Reshaping a minibinder against a DUF465 domain-containing protein

A histidine, with an aromatic ring able to both donate and accept hydrogen bonds, stood out on the helical face of this target, a DUF465 domain-containing protein from Rhizobiaceae. Around it lay small polar residues, hydrophobic patches and a stretch rich in arginine and lysine. Nothing here was measured: every structure and every effect on binding was predicted.

Target sequence: MAHSLCYDVEHPASIDRMQAKGRDCHMTIEAHLATLEKKHGVLEQELHSALTQPSAQDVHIADIKRRKLRLKDEIQKIRSSTH

Starting binder sequence: SPEEFREAIEIVREMIRYAPPEDREELSKVVDDIERSGEEEFAIYLVHIGNTIAIEAKRDDLVDLLSAIARRPDPSLEEMLEALREALEALRAQ

Predicted complex (target, then binder):
């Protein structure tokens, strides 16, 4: 709870406001990340469905796999940027 | 520079118009928070938002472009801005 009088003009209210902005941005990014993880899970379900259907076409399956990989890569990149 | 940061914000806001309608509100909130922070260190998340839009648009060329920037350990704001400009131009042309 101590702050240096050598810095007193940088007073706690200003610092708290800047820290809150950083936390708000991180929380919004985490919500976005959660949305991407949900979209990835939906594509997993779609892939499973397509693979169990005799009529599923190779092009359709390849498209689902490509989108799933792109989302997984993006999720990993966001997690790396957060740190 | 603050000018480059503001331009990157504007570009990504325009890119959101190409996102699925159901995603636009959340994407706008992310951009609003990044703008409100005023911190250029958060510019990388603009590239990530752009890449999300490219993925949903099935633009593998744009995903490759933006992913290459995001993969770098310390991309410059100028590099990020140029990639975002190119991505928006390509989306407008389709």
């Amino acid at each position: 709870m101590a702050h240096s009088l050598c810095y007193d003009v940088e007073h706690p209210a200003s610092i708290d406001r800047m820290q809150a902005k950083g936390r708000d941005c991180h929380m919004t990014i985490e919500a976005h990340l959660a949305t991407l993880e949900k979209k990835h899970g939906v594509l997993e379900q779609e892939l499973h469905s397509a693979l169990t259907q005799p009529s599923a076409q190779d092009v359709h399956i390849a498209d689902i796999k490509r989108r799933k990989l792109r989302l997984k890569d993006e999720i990993q990149k966001i997690r790396s940027s957060t740190h | 520079s603050p000018e480059e940061f503001r331009e990157a914000i504007e570009i990504v806001r325009e890119m959101i118009r190409y996102a699925p309608p159901e995603d636009r509100e959340e994407l706008s909130k992310v951009v609003d928070d990044i703008e409100r922070s005023g911190e250029e260190e958060f510019a990388i998340y603009l590239v990530h938002i752009g890449n999300t839009i490219a993925i949903e648009a099935k633009r593998d060329d744009l995903v490759d472009l933006l992913s290459a920037i995001a993969r770098r350990p310390d991309p410059s704001l100028e590099e990020m801005l140029e990639a975002l400009r190119e991505a928006l131009e390509a989306l407008r042309a389709q």

The 94-residue binder met the target mainly through its second, third and fourth helices. Each design was made from, and compared with, the best one so far, called the baseline. Substitutions always refer to the binder.

Design 1. D33->T made predicted binding stronger. In helix 2, the aspartate had touched and hydrogen-bonded to target T28. Threonine did the same and also nestled against target D24 and C25, although binder Y45 lost a hydrogen bond to the backbone of target T82. A neutral side chain with a methyl group probably suited this spot better than a carboxylate beside the acidic target D24. This design became the baseline.

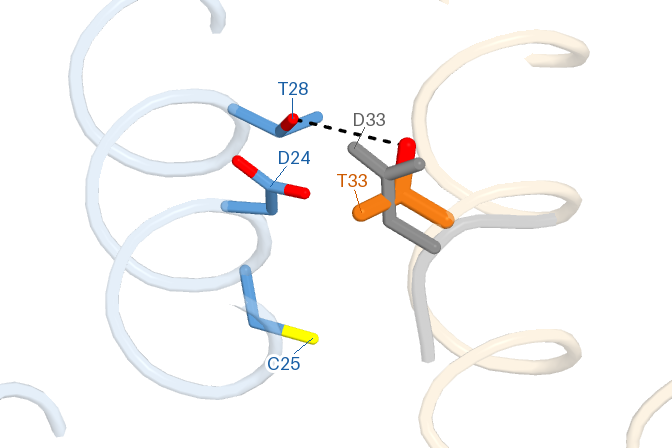
D33->T beside target D24, C25 and T28, with the old side chain in gray, the new one in orange and target residues in blue. Throughout, dashed lines are the polar contacts of just the one model drawn; the text follows the consensus of the predictions, so the two can differ.

Design 2. The thing to know about E26->S + N51->R is that it greatly weakened the predicted interaction. In the baseline, binder E26 in helix 2 hydrogen-bonded to target T35, and binder N51 in helix 3 to target E74. The variant could not be placed reliably, so its contacts were unknown. Serine may have been too short or arginine too bulky, but the two effects could not be separated.

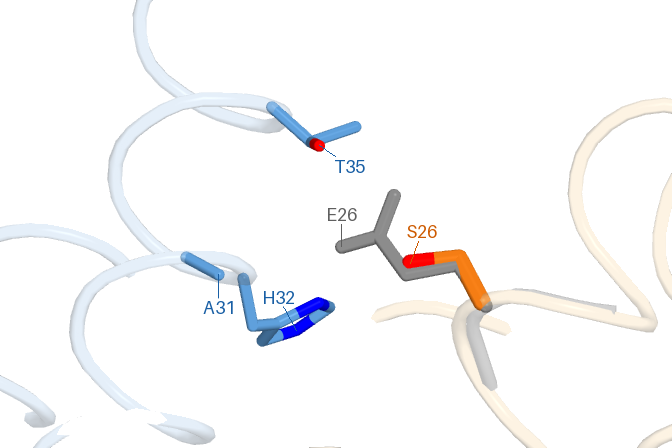
E26->S overlaid on the baseline pose, near target A31, H32 and T35.

Design 3. Under N51->R + T52->E, interaction with the target was predicted to be strongly disfavored. These helix 3 neighbors had hydrogen-bonded to target E74 and H32, respectively, and again no trustworthy binding mode emerged. Arginine might seem a natural partner for target E74, yet long charged side chains may not have fitted where compact polar ones sat. Both designs containing N51->R fared badly, though neither tested it alone.

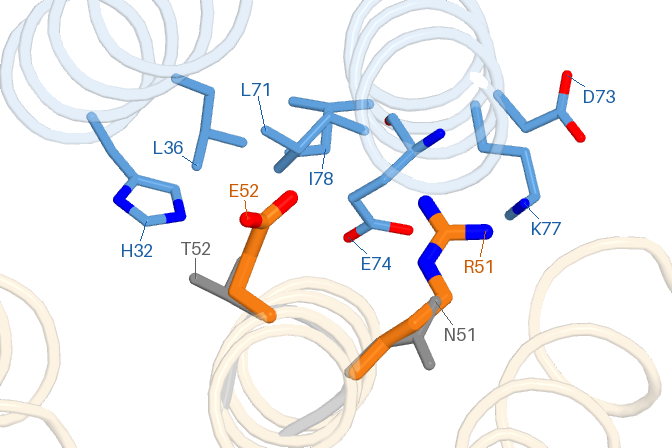
N51->R + T52->E overlaid on the baseline pose, with target H32, L36, E74 and nearby residues.

Design 4. The E56->D variant was one to drop, with weaker predicted binding. Both acids at this helix 3 position formed a salt bridge with target K39, and binder E26 even gained a hydrogen bond to target H32. The contacts therefore did not explain the loss. Aspartate's shorter reach or lower helix propensity may have contributed.

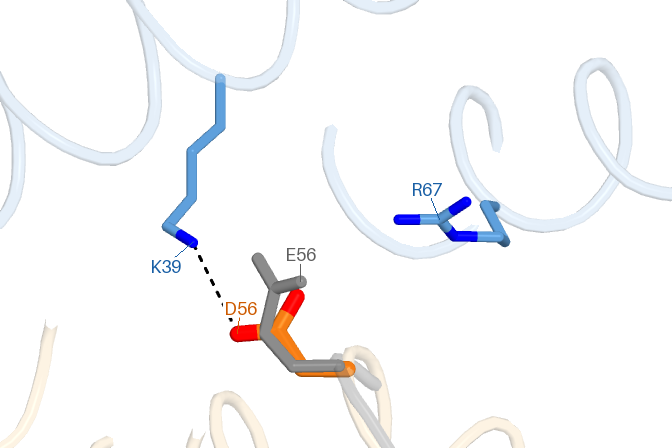
E56->D with target K39 and R67.

Design 5. Engineered into the baseline, E26->D + F42->L loosened modelled binding considerably. Binder E26 had leaned on and hydrogen-bonded to target T35, which aspartate only grazed. In helix 3, binder F42 had covered target G22 and C25, whereas leucine just brushed the cysteine. Both replacements apparently fell short of their partners, and a new contact between binder T52 and target L36 did not compensate.

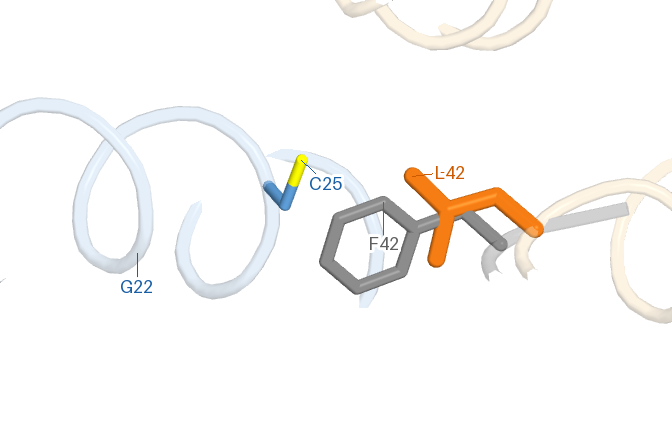
F42->L with target G22 and C25.

Design 6. For R36->L + H48->D, the predicted binding verdict was strongly unfavorable. Binder R36 in helix 2 had only skimmed target K21, but binder H48 in helix 3 lay against target E74, K77 and I78 and hydrogen-bonded to target E74 and S81. The variant had no dependable pose. Replacing that ring with an acid beside target E74 was the likelier cause, although it was not isolated.

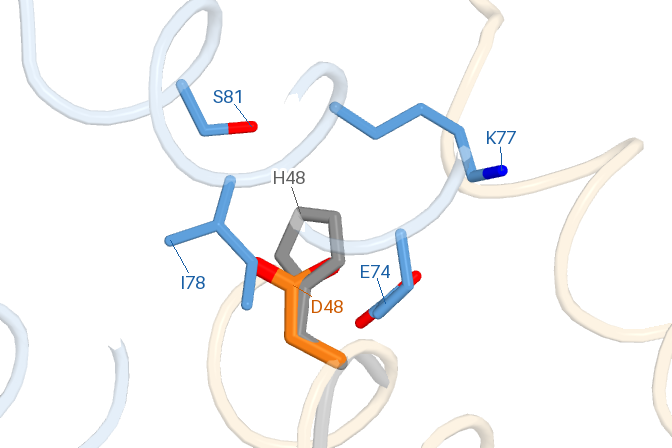
H48->D overlaid on the baseline pose, among target E74, K77, I78 and S81.

Design 7. T52->L + V63->D made predicted binding about the same. Leucine gave up threonine's hydrogen bond to target H32 but rested against target H32 and L36. In helix 4, aspartate exchanged valine's nonpolar contact with target R70 for a salt bridge. Among other shifts, binder E26 gained a hydrogen bond to target H32 while binder N51 lost its bond to target E74. Gains and losses may have cancelled, and the baseline stayed.

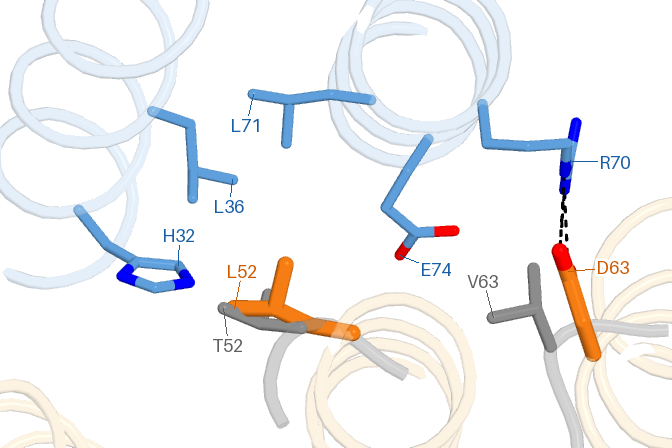
T52->L + V63->D with target H32, L36, R70, L71 and E74.

Design 8. The thing to know about Y45->E is that it sharply weakened the computed interaction. The helix 3 tyrosine had spanned target I29 and T82, and glutamate kept only the isoleucine. Binder F42 picked up contact with target I29, while binder I49 lost target H32. A flexible, charged side chain was probably a poor replacement for a broad ring on this partly hydrophobic patch.

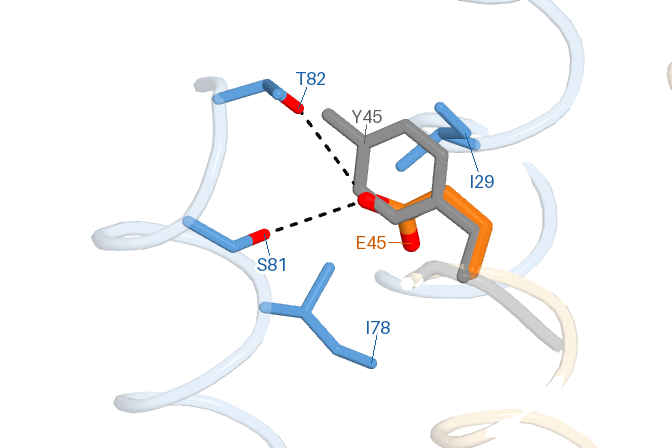
Y45->E with target I29, I78, S81 and T82.

Design 9. Under I44->V, the predicted interaction was disfavored. Isoleucine in helix 3 had reached target S81, whereas valine made no consistent contact with the target. The side chains differ by a single methylene group, suggesting that reach mattered even where the chemistry stayed the same.

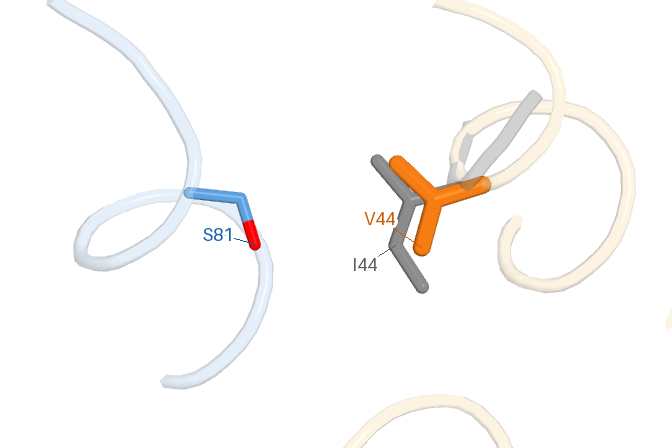
I44->V beside target S81.

Design 10. The E26->F + V30->I variant was another to drop, with much weaker predicted binding. Phenylalanine lay across target A31, H32 and T35 but could not hydrogen-bond to the threonine as glutamate had. Isoleucine, a turn along helix 2, added target H32 to valine's contact with target T28. Meanwhile, binder I49 and T52 both lost their surface contact with target H32. The extra bulk may have displaced helix 3 from the histidine.

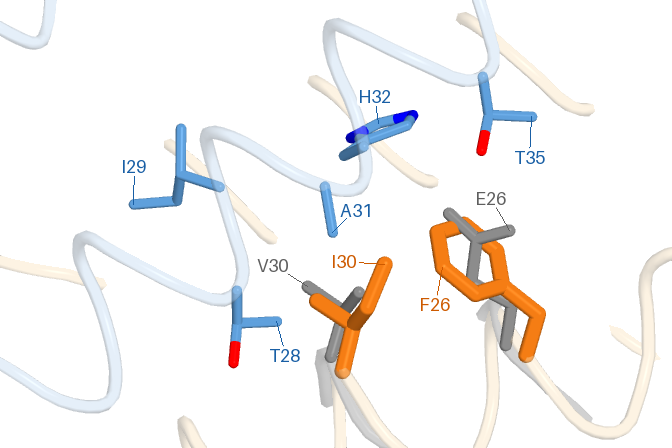
E26->F + V30->I with target T28, I29, A31, H32 and T35.

Design 11. Engineered into the baseline, N51->Y + I55->L loosened predicted binding greatly. Tyrosine still touched target E74, but its hydrogen bond went to the backbone of target R70 instead. Leucine kept isoleucine's contacts with target R70 and L71 and lost target E74. Binder I49 and T52 also let go of target H32, so one or both substitutions may have disturbed the seating of helix 3.

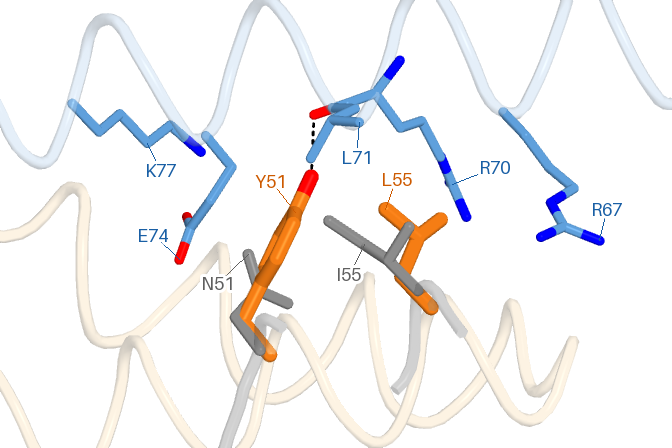
N51->Y + I55->L with target R67, R70, L71, E74 and K77.

Design 12. For K29->T, the computed binding verdict was neutral. Lysine and threonine at this helix 2 position each made only glancing contact with target T28. The position seemed too peripheral for this change of charge and length to matter, and the baseline kept its lysine.

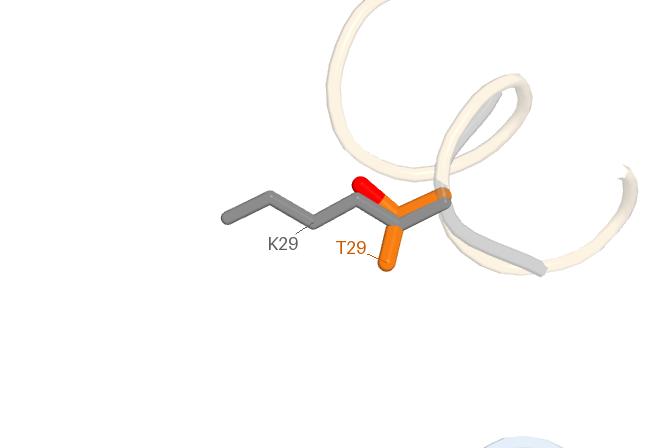
K29->T, with no target residue close enough to be drawn.

Design 13. H48->Q made predicted binding much weaker. Glutamine retained the hydrogen bond to target S81 and the contact with target I78, but lost target E74 and K77. Consistent with design 6, the histidine ring seemed to offer a combination of flat surface and hydrogen-bond geometry that another polar side chain could not readily supply.

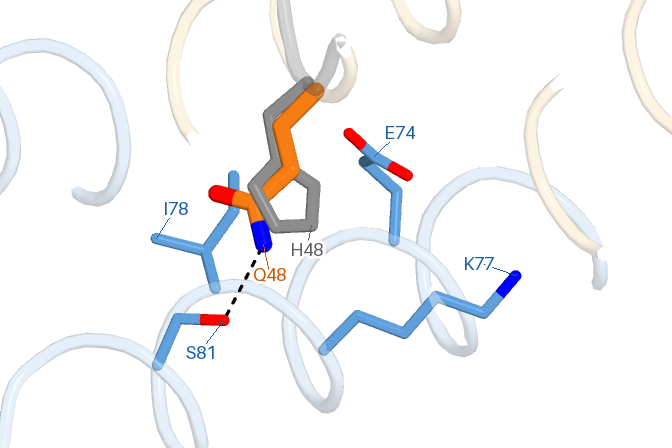
H48->Q among target E74, K77, I78 and S81.

Design 14. The thing to know about K58->E is that it strengthened the predicted interaction. In the loop after helix 3, lysine had formed a salt bridge with target D63 while lying against the like-charged target R67. Glutamate stayed against the arginine but now had a like charge nearby in target D63. Binder Y45 also gained contact with target C25. Matching the largely positive surroundings was presumably worth more than the lost salt bridge. This design became the baseline.

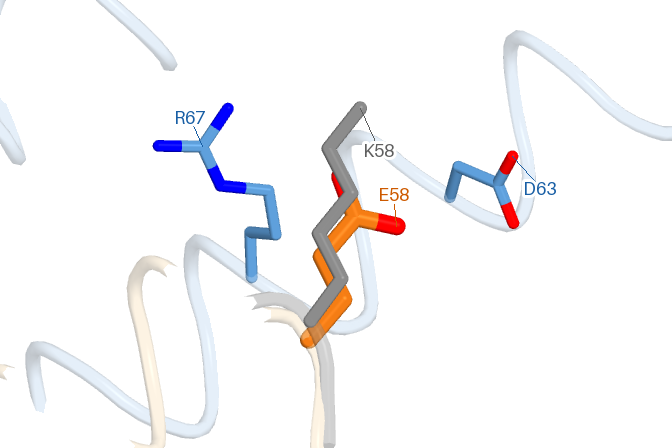
K58->E with target D63 and R67.

Design 15. Under V30->Y, the modelled interaction was disfavored. Valine had only light contact with target T28 and H32 in this baseline, while tyrosine pressed against both and against target I29. However, binder F42 lost target G22, and binder Y45 shifted from target C25 toward target S81, gaining backbone hydrogen bonds. As in design 10, added bulk here appeared to unsettle existing contacts.

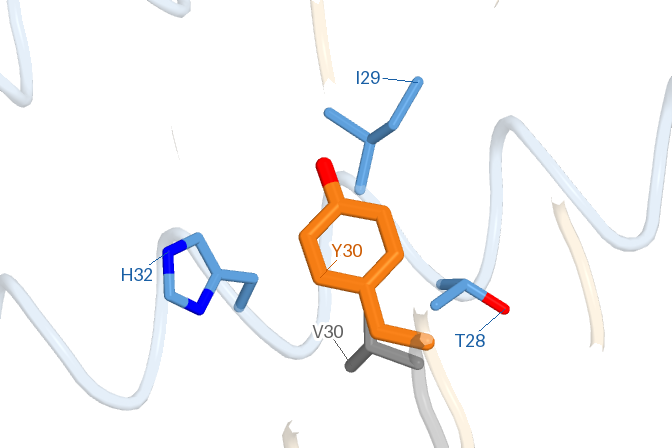
V30->Y with target T28, I29 and H32.

Design 16. The V63->I variant brought no predicted gain or loss. Either side chain rested against target R70, although binder D60 lost some contact with that arginine. Together with design 7, this suggested a tolerant position. Valine was retained.

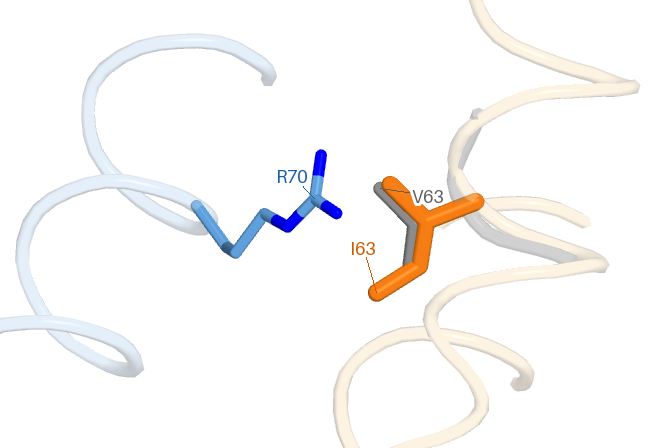
V63->I beside target R70.

Design 17. Engineered into the baseline, D23->W loosened predicted binding severely. The helix 2 aspartate had formed a salt bridge with target K39, whereas tryptophan spread over target T35, L36 and K39. Binder E58 gained a salt bridge with target R66, but binder Y45 lost target C25 and binder H48 lost surface contact with target E74. The larger surface apparently did not repay the missing charge pair and the disturbance along helix 3.

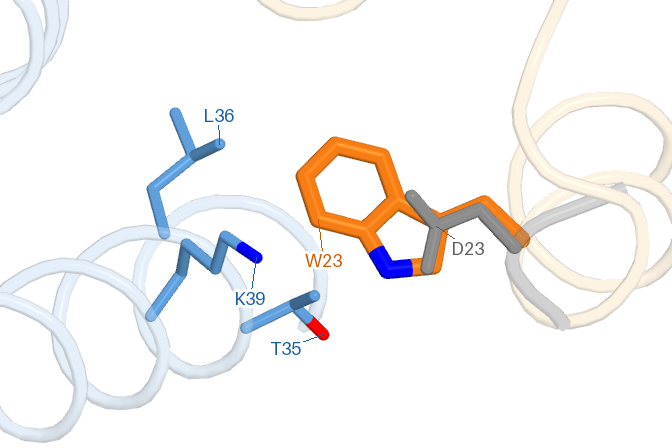
D23->W with target T35, L36 and K39.

Design 18. For Y45->I + S67->A, the predicted binding verdict was strongly unfavorable. Tyrosine had covered target C25, I29 and T82, while isoleucine only skimmed target I29, S81 and T82. In helix 4, alanine lost serine's contact with target K77. Binder F42, I44 and H48 also shed contacts. Read alongside design 8, this suggested that hydrophobicity alone could not replace the ring, though the alanine may have shared responsibility.

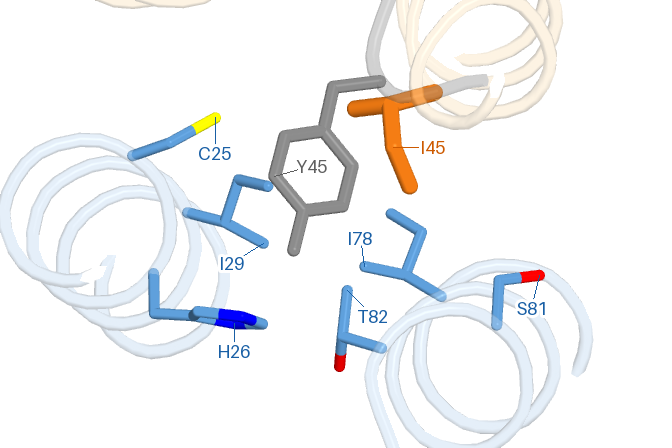
Y45->I with target C25, H26, I29, I78, S81 and T82.

Design 19. I34->T + R71->E made predicted binding stronger. In helix 2, threonine grazed target C25 much as isoleucine had. In helix 4, arginine had placed a positive charge near target K77, and glutamate removed that pairing while making little contact itself. Elsewhere, binder V30 reached target I29, binder T33 showed its hydrogen bond to target T28 again, and binder E58 formed a salt bridge with target R66. Relief of repulsion was a plausible explanation, but neither substitution was tested alone. Both were kept.

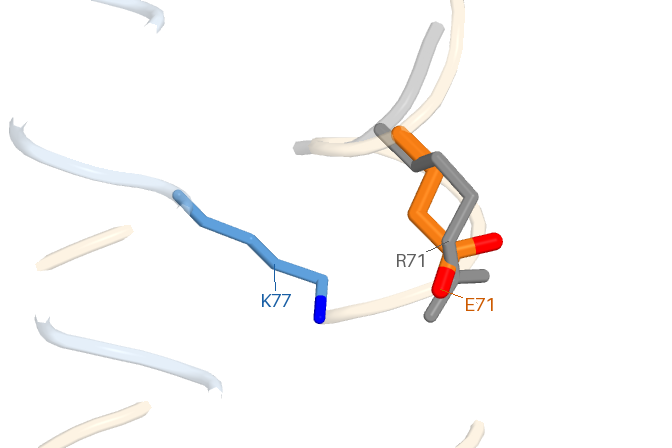
R71->E beside target K77.

Design 19 was the best overall, carrying D33->T + I34->T + K58->E + R71->E. Its predicted binding was far better than that of the starting binder, and its interface was modelled with confidence.

Final binder sequence: SPEEFREAIEIVREMIRYAPPEDREELSKVVDTTERSGEEEFAIYLVHIGNTIAIEAERDDLVDLLSAIAERPDPSLEEMLEALREALEALRAQ

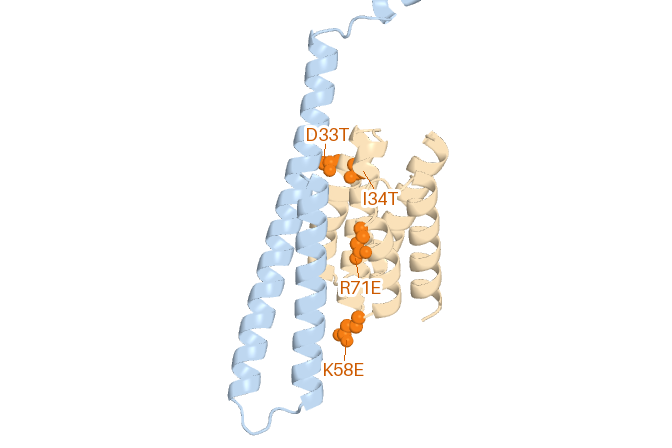
The final complex, with the target in pale blue, the binder in pale orange and side chains that differ from the start as orange spheres.

Taken together, the predictions favored a closely fitted helix 3. That meant binder H48 among target E74, K77, I78 and S81, binder Y45 across target C25, I29 and T82, and the full length of binder I44 at target S81. With less certainty, since they changed only in pairs, they also favored binder F42 over target G22 and C25, N51 at target E74, I55 near target L71 and E26 at target H32 and T35. Binder T52 hydrogen-bonded to target H32, although leucine was tolerated in one combination.

Around that core, the predictions favored acids facing the target's basic residues. Binder D23 and E56 paired with target K39, binder E58 with target R66 and R67, and binder D60 and D64, never varied, with target R70. Near target D24, they preferred a neutral threonine at binder position 33, while binder positions 29 and 63 had some latitude. The changes to avoid were positive charges beside target R67 and probably K77, shortened side chains at established contacts, loss of the helix 3 rings, and large aromatics at binder positions 23 and 30, where more local contact came with weaker predicted binding.